# Tuning a minibinder against a LytTR-type domain

The target is an HTH LytTR-type domain-containing protein from Spirosomataceae, and the binder is an 88-residue helical miniprotein.

Target sequence, possibly one domain of the protein: MKYFIKKNNYVNIRHVILLQGIENYTLFHLEDGSKIMSSHTLKRHQEKLANEAFLRVNRSTLVNTSFVQKVQTKNAVRFIHLTDGKEIKVSRRRQGTLRQLAINNYFQGLSTAH

Starting binder: MSAEDERRRFRKALKILKAIAEVTDQELRAEYIKEVGRQYRGEISRRFRELRRYADDYIKKSAGGDEEGARKAKERLRAYIEEAERAL

Predicted structure:
């Protein structure tokens, strides 16, 4: 799916591992290691991706659930491990995000509905 | 405007520019550095003027197709950002 970052610039959203909020900008991390910037906030992208399998896991990170390998608890803090080796801390406020992640992982092998 | 507020705004600009340096496409890097310049055009402090000088040099070299000049300008901008962060 083409996801437009700006006029004449798009990414295939299925290849995006995560979006990282950096002040009023958003950095897209792609699975091939490349990175692309957007002048839109992470919140705006989260709203535009509401029907896609992306979950906000902390103040600065929106994760593509297709790249989640596992969830681990270390010293009462939860971390999401991505297939590329990244480890993302889940904020205390976003514990409900983990339940949504488990639901999405259950259905990924059965259908393409997110 | 307080010195603490100006320092905070400068730190934000540096954080954004560091992230832009990670962008793979050179044309997009230059375009976003221009956008940051527009966002901070009202900042008149010495440190913002210095940052703008390095950023403008990179933009100019990138637009001119001078690949070696652009590479050197990018390295100078990156070094300035690192030094400026240490000085904050």
């Amino acid at each position: 799916m083409k996801y437009f970052i700006k006029k004449n610039n798009y990414v295939n959203i299925r290849h995006v591992i995560l979006l990282q909020g950096i002040e009023n900008y958003t950095l897209f991390h792609l699975e091939d290691g490349s990175k692309i910037m957007s002048s839109h906030t992470l919140k705006r992208h989260q709203e535009k991706l509401a029907n896609e399998a992306f979950l906000r896991v902390n103040r600065s990170t929106l994760v593509n659930t297709s790249f989640v390998q596992k969830v681990q608890t270390k010293n009462a803090v939860r971390f999401i491990h991505l297939t590329d080796g990244k480890e993302i801390k889940v904020s205390r406020r976003r514990q409900g995000t983990l339940r949504q992640l488990a639901i999405n992982n259950y259905f990924q092998g059965l259908s393409t509905a997110h | 405007m307080s010195a603490e507020d100006e320092r905070r705004r400068f730190r934000k600009a540096l954080k954004i520019l560091k992230a832009i340096a990670e962008v793979t496409d050179q044309e997009l890097r230059a375009e976003y550095i221009k956008e940051v310049g527009r966002q901070y055009r009202g900042e008149i402090s010495r440190r913002f003027r210095e940052l703008r000088r390095y950023a403008d040099d990179y933009i100019k070299k990138s637009a001119g197709g001078d690949e070696e000049g652009a590479r050197k300008a990018k390295e100078r901008l990156r070094a300035y950002i690192e030094e400026a962060e240490r000085a904050l």

Nothing here was measured in a lab: both the structures and the effect of every change are computed.

Target residues are always marked "target"; all others are the binder's. Helix 1 lies across target I22, E23, Y25, K35 and M37, and the following loop hydrogen-bonds to the strand carrying target K35. Helix 2 meets target Y25 and M37 from its own side, while its E31 forms a salt bridge with target K6.

Each round mutates the parent sequence, the best design so far.

## Round 1: Y32F+V36R

In helix 2, Y32 rests on target Y25 and M37 and hydrogen-bonds to the latter's backbone, while V36 grazes target Y25. What follows from removing the hydroxyl and adding a long, charged neighbour?

Prediction: The pair is predicted to be very harmful, leaving no reliable binding pose. Either mutation could be responsible.

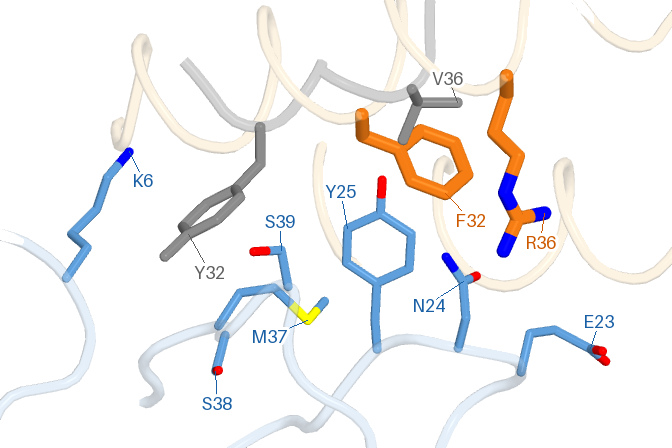
Y32F+V36R overlaid on the parent's pose near target Y25 and M37, with old side chains gray, new ones orange and target residues blue. Throughout, dashed lines are the polar contacts of just the one model drawn; some don't hold up in repeat predictions, and the text doesn't count them.

## Round 2: T24S+V36R

Loop residue T24 touches target S34 and hydrogen-bonds to the backbone of target K35. How does serine fare here, alongside arginine in place of V36?

Prediction: This is predicted to be severely damaging, with no dependable placement. V36R is common to both losses, which suggests arginine suits the edge of target Y25 poorly.

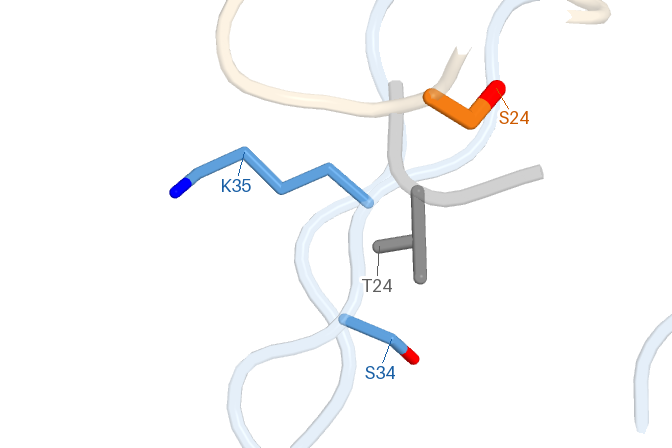
T24S overlaid on the parent's pose beside target S34 and K35.

## Round 3: K12L+V36F

K12, in helix 1, lies against target E23, and V36 skims target Y25. What if both become large hydrophobic residues?

Prediction: The model cannot place this binder with confidence, and the change is predicted to be highly harmful. Leucine removes a positive charge beside an acid, and phenylalanine may be too bulky.

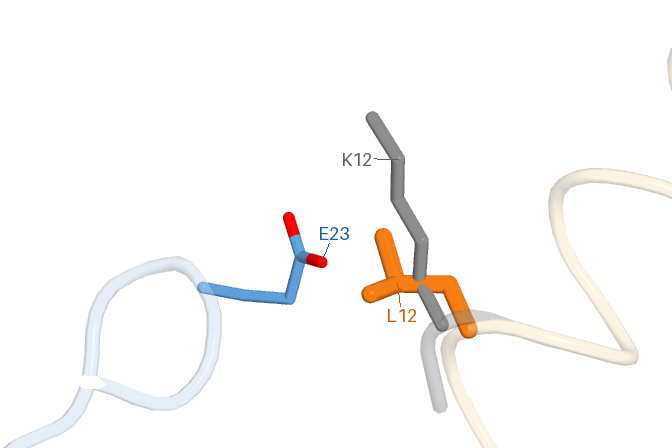
K12L beside target E23.

## Round 4: V23T+T24S

In the loop, V23 leans on target M37 and T24 holds the strand at target S34 and K35. What do two small polar substitutions do?

Prediction: They are predicted to be very damaging, and no trustworthy pose remains. Each gives up a methyl group, perhaps weakening the loop's packing or changing its shape.

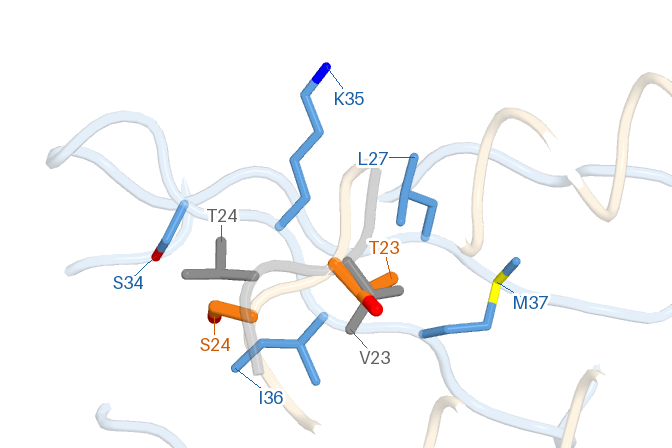
V23T+T24S near target S34, K35 and M37.

## Round 5: K15E+I20L+Q39E

In helix 1, K15 touches target I22 and forms a salt bridge with target E23, while I20 contacts target M37. Q39, in helix 2, hydrogen-bonds to target Y25. How do two new acids and a reshaped hydrophobe fare?

Prediction: The trio is predicted to be strongly harmful, with no convincing pose. Repulsion between E15 and target E23 is a plausible cause, though it is not isolated.

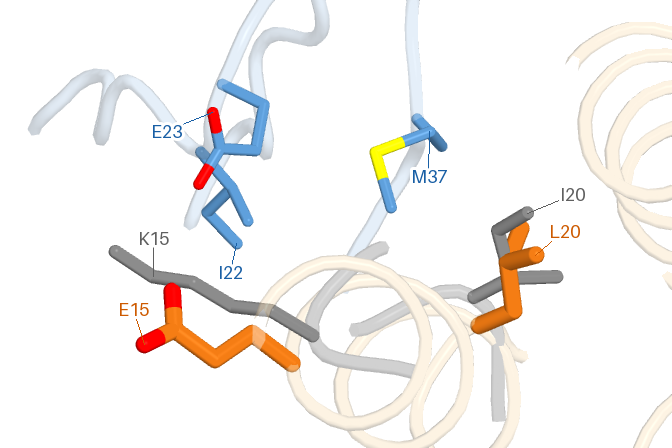
K15E+I20L near target I22, E23 and M37.

## Round 6: A21L+V36L+Q39E

A21, in helix 1, has no lasting target contact; V36 brushes target Y25, and Q39 hydrogen-bonds to it. What comes of two leucines and a glutamate?

Prediction: The combination is predicted to be helpful and becomes the parent sequence. L21 stays off the target, L36 still only brushes target Y25, and E39 keeps the hydrogen bond. These contacts do not explain the gain.

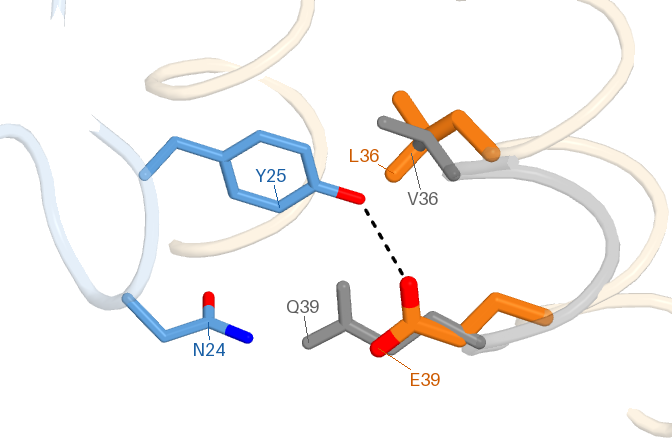
Q39E+V36L near target N24 and Y25.

## Round 7: R9N+Y32F

R9, in helix 1, makes no steady contact with the target. Y32 now touches target M37 and hydrogen-bonds to its backbone. What happens with asparagine at 9 and phenylalanine at 32?

Prediction: Both are carried forward, as the pair is predicted to be advantageous. N9 remains clear of the target, while F32 nestles against target Y25, M37 and S38. Broader packing may outweigh the lost hydrogen bond, although R9N could contribute.

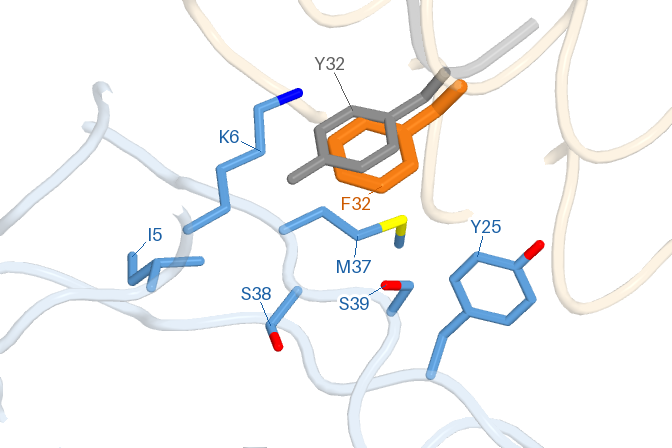
Y32F among target Y25, M37 and S38.

## Round 8: K15D+E39W

K15 pairs with target E23, and E39 hydrogen-bonds to target Y25. How does the interface respond to a short acid and a large aromatic ring?

Prediction: No credible pose emerges from a change predicted to be severely harmful. Aspartate probably repels target E23, and tryptophan may add crowding.

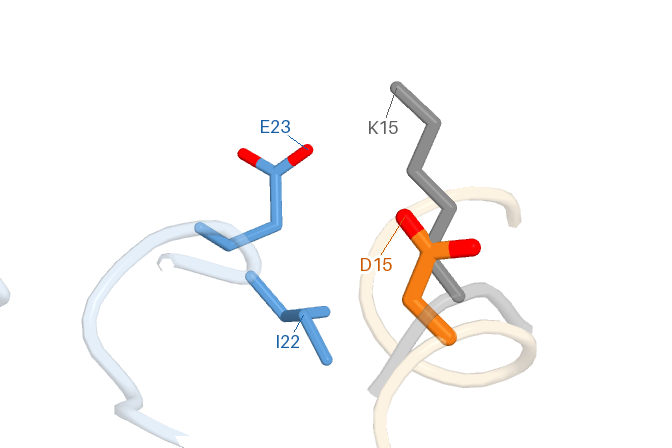
K15D overlaid on the parent's pose near target I22 and E23.

## Round 9: L28Y+E39P

In helix 2, L28 only just reaches target N9, and E39 bonds to target Y25. What do tyrosine and proline bring?

Prediction: They are predicted to be very damaging. Y28 does settle against target N9, but P39 makes no lasting contact, and the salt bridge from E22 to target K35 disappears. Proline lacks a backbone NH and may distort the helix.

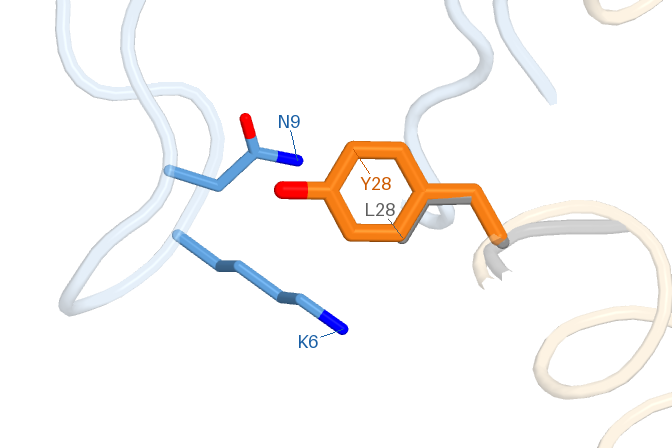
L28Y near target K6 and N9.

## Round 10: K15N+F32L

K15 bridges to target E23, and F32 covers target Y25, M37 and S38. What is the effect of a neutral amide and a non-aromatic hydrophobe?

Prediction: This variant has no reliable pose; the pair is predicted to be highly harmful. Asparagine cannot form a salt bridge, and leucine probably fills the ring's space less well.

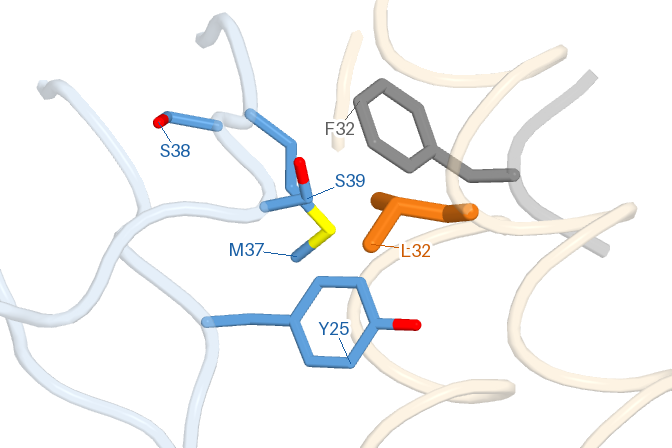
F32L overlaid on the parent's pose near target Y25, M37 and S38.

## Round 11: K12R+K15R

K12 rests against target E23, and K15 forms a salt bridge with it. Does it matter which basic residue sits here?

Prediction: The swap is predicted to be helpful, giving a new parent sequence. R12 keeps the packing and adds a salt bridge to target E23 and a hydrogen bond to target N24, while R15 retains its bridge. Arginine's broad guanidinium group at 12 likely accounts for the gain, which comes despite E39 losing its bond to target Y25.

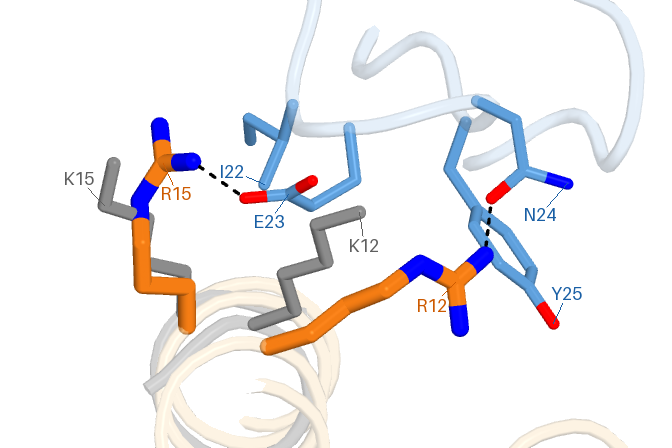
K12R+K15R near target E23 and N24.

## Round 12: R15K+I59L

R15 pairs with target E23, whereas I59, in helix 3, has no steady target contact. What follows from these conservative substitutions?

Prediction: They are predicted to be tolerated but bring no real change, so the parent sequence stays. K15 keeps the bridge and lies against target I22 and E23; L59 remains off the target. E39 regains its bond to target Y25, while E22 loses its bridge to target K35. Either base seems workable at 15.

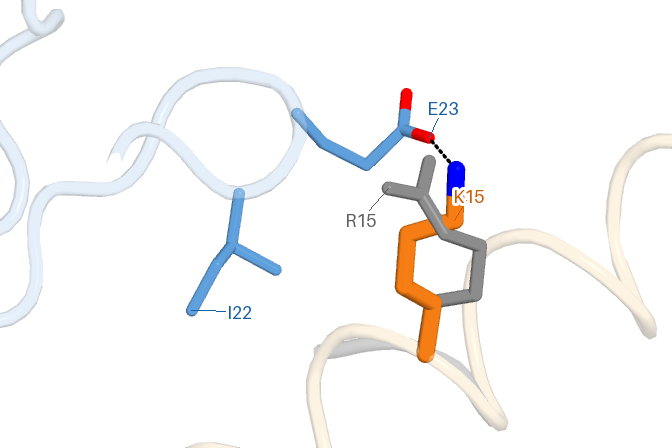
R15K beside target I22 and E23.

## Round 13: R15K+F32Y

R15 bridges to target E23, and F32 sits on target Y25, M37 and S38. What if both revert to their starting residues?

Prediction: The reversion is predicted to be harmful. K15 contacts the target as in round 12, while Y32 recovers its hydrogen bond to the backbone of target M37 but leaves target S38. Since R15K appeared harmless there, the hydroxyl is the likelier cause.

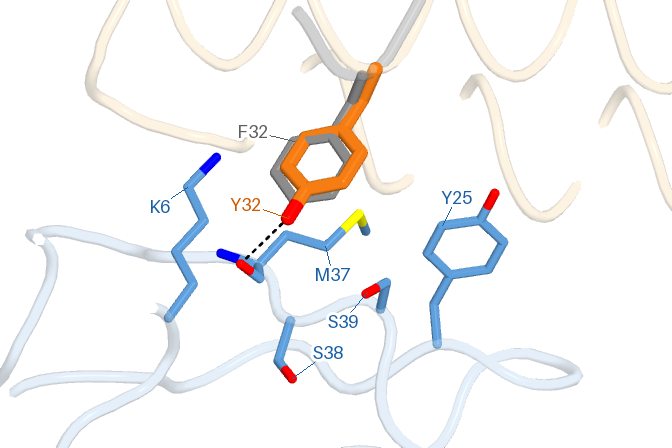
F32Y near target Y25, M37 and S38.

## Round 14: R15E+I20L

R15 pairs with target E23, and I20 lies on target M37. How do a charge reversal and a shifted branch point play out?

Prediction: The pair is predicted to be severely damaging, with no dependable pose. As in round 5, like charges probably repel. I20L appears only alongside E15, so its own effect is unknown.

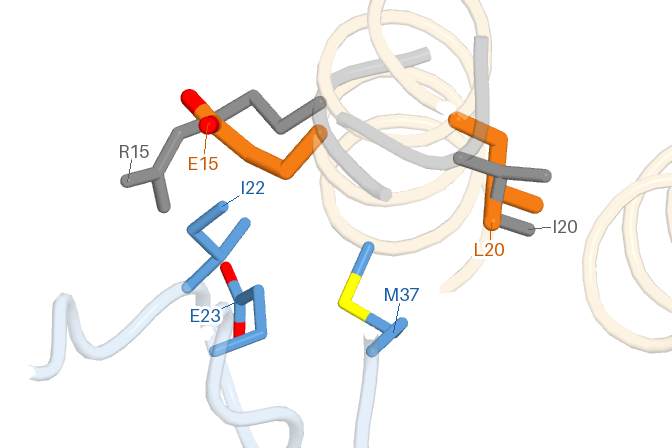
R15E+I20L near target I22, E23 and M37.

## Round 15: R12A+E22D

R12 engages target E23 and N24. E22, late in helix 1, touches target L27 and bridges to target K35. What does shortening both do?

Prediction: Shortening is predicted to be harmful. A12 still touches target E23 but makes no polar bonds, and D22 hardly reaches target K35. R15 gains contact with target I22 and E39 rebonds to target Y25, apparently too little to offset the lost salt bridges.

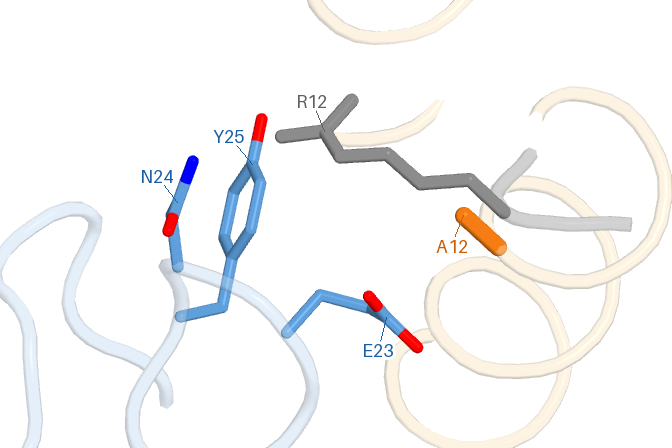
R12A near target E23 and N24.

## Round 16: R12Y+R15K

R12 and R15 both form salt bridges with target E23, and R12 also bonds to target N24. How do tyrosine and lysine compare?

Prediction: Together they are predicted to be very damaging. K15 keeps its bridge and E39 regains its bond to target Y25, but Y12 merely rests on target E23. Given round 12, the bulky, uncharged ring is the main suspect.

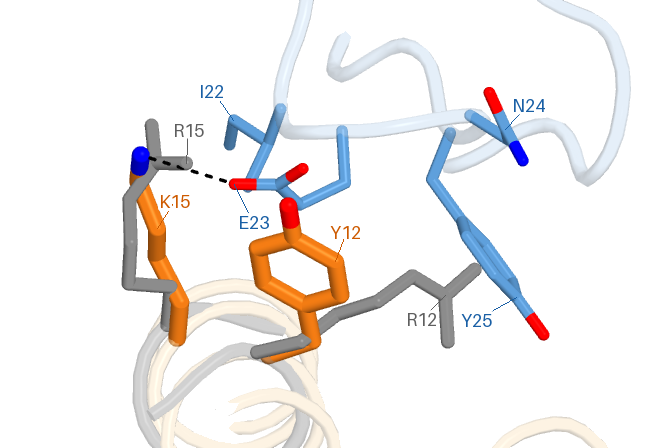
R12Y+R15K near target I22, E23 and N24.

## The resulting design

The best design comes from round 11 and carries R9N+K12R+K15R+A21L+Y32F+V36L+Q39E. Its interface is modelled with confidence and is predicted to be far better than the starting one.

Final binder: MSAEDERRNFRRALRILKAILEVTDQELRAEFIKELGREYRGEISRRFRELRRYADDYIKKSAGGDEEGARKAKERLRAYIEEAERAL

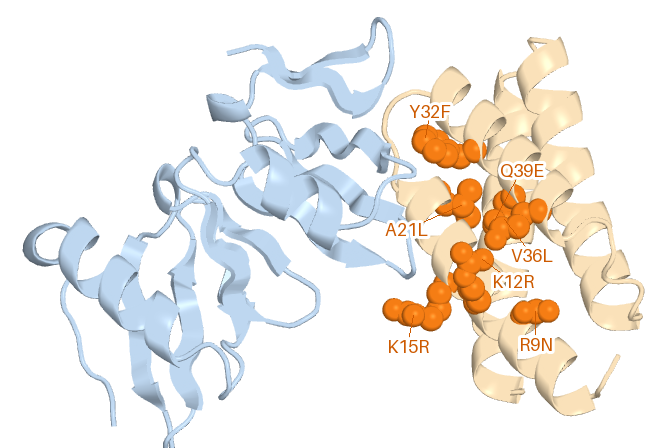
The final complex, with the target pale blue, the binder pale orange and side chains that differ from the start as orange spheres.

## What this target wants

The predictions favor positive charge around target E23: arginine at binder position 12, which also reaches target N24, and arginine or lysine at 15. They also favor phenylalanine at 32, against target Y25, M37 and S38.

The modelled interface further relies on hydrophobic packing from I16, A19 and I20, glutamates at 22 and 31 reaching target K35 and K6, and T24 pairing with the backbone of target K35. None of these was tested alone. The hydrogen bond from position 39 appears dispensable.

The predictions disfavor acidic or uncharged residues at 15, uncharged ones at 12, leucine at 32, aspartate at 22, serine at 24, arginine or phenylalanine at 36, and proline or tryptophan at 39. Each came with other mutations, so the best-supported lesson is the recurring one: keep basic side chains facing target E23.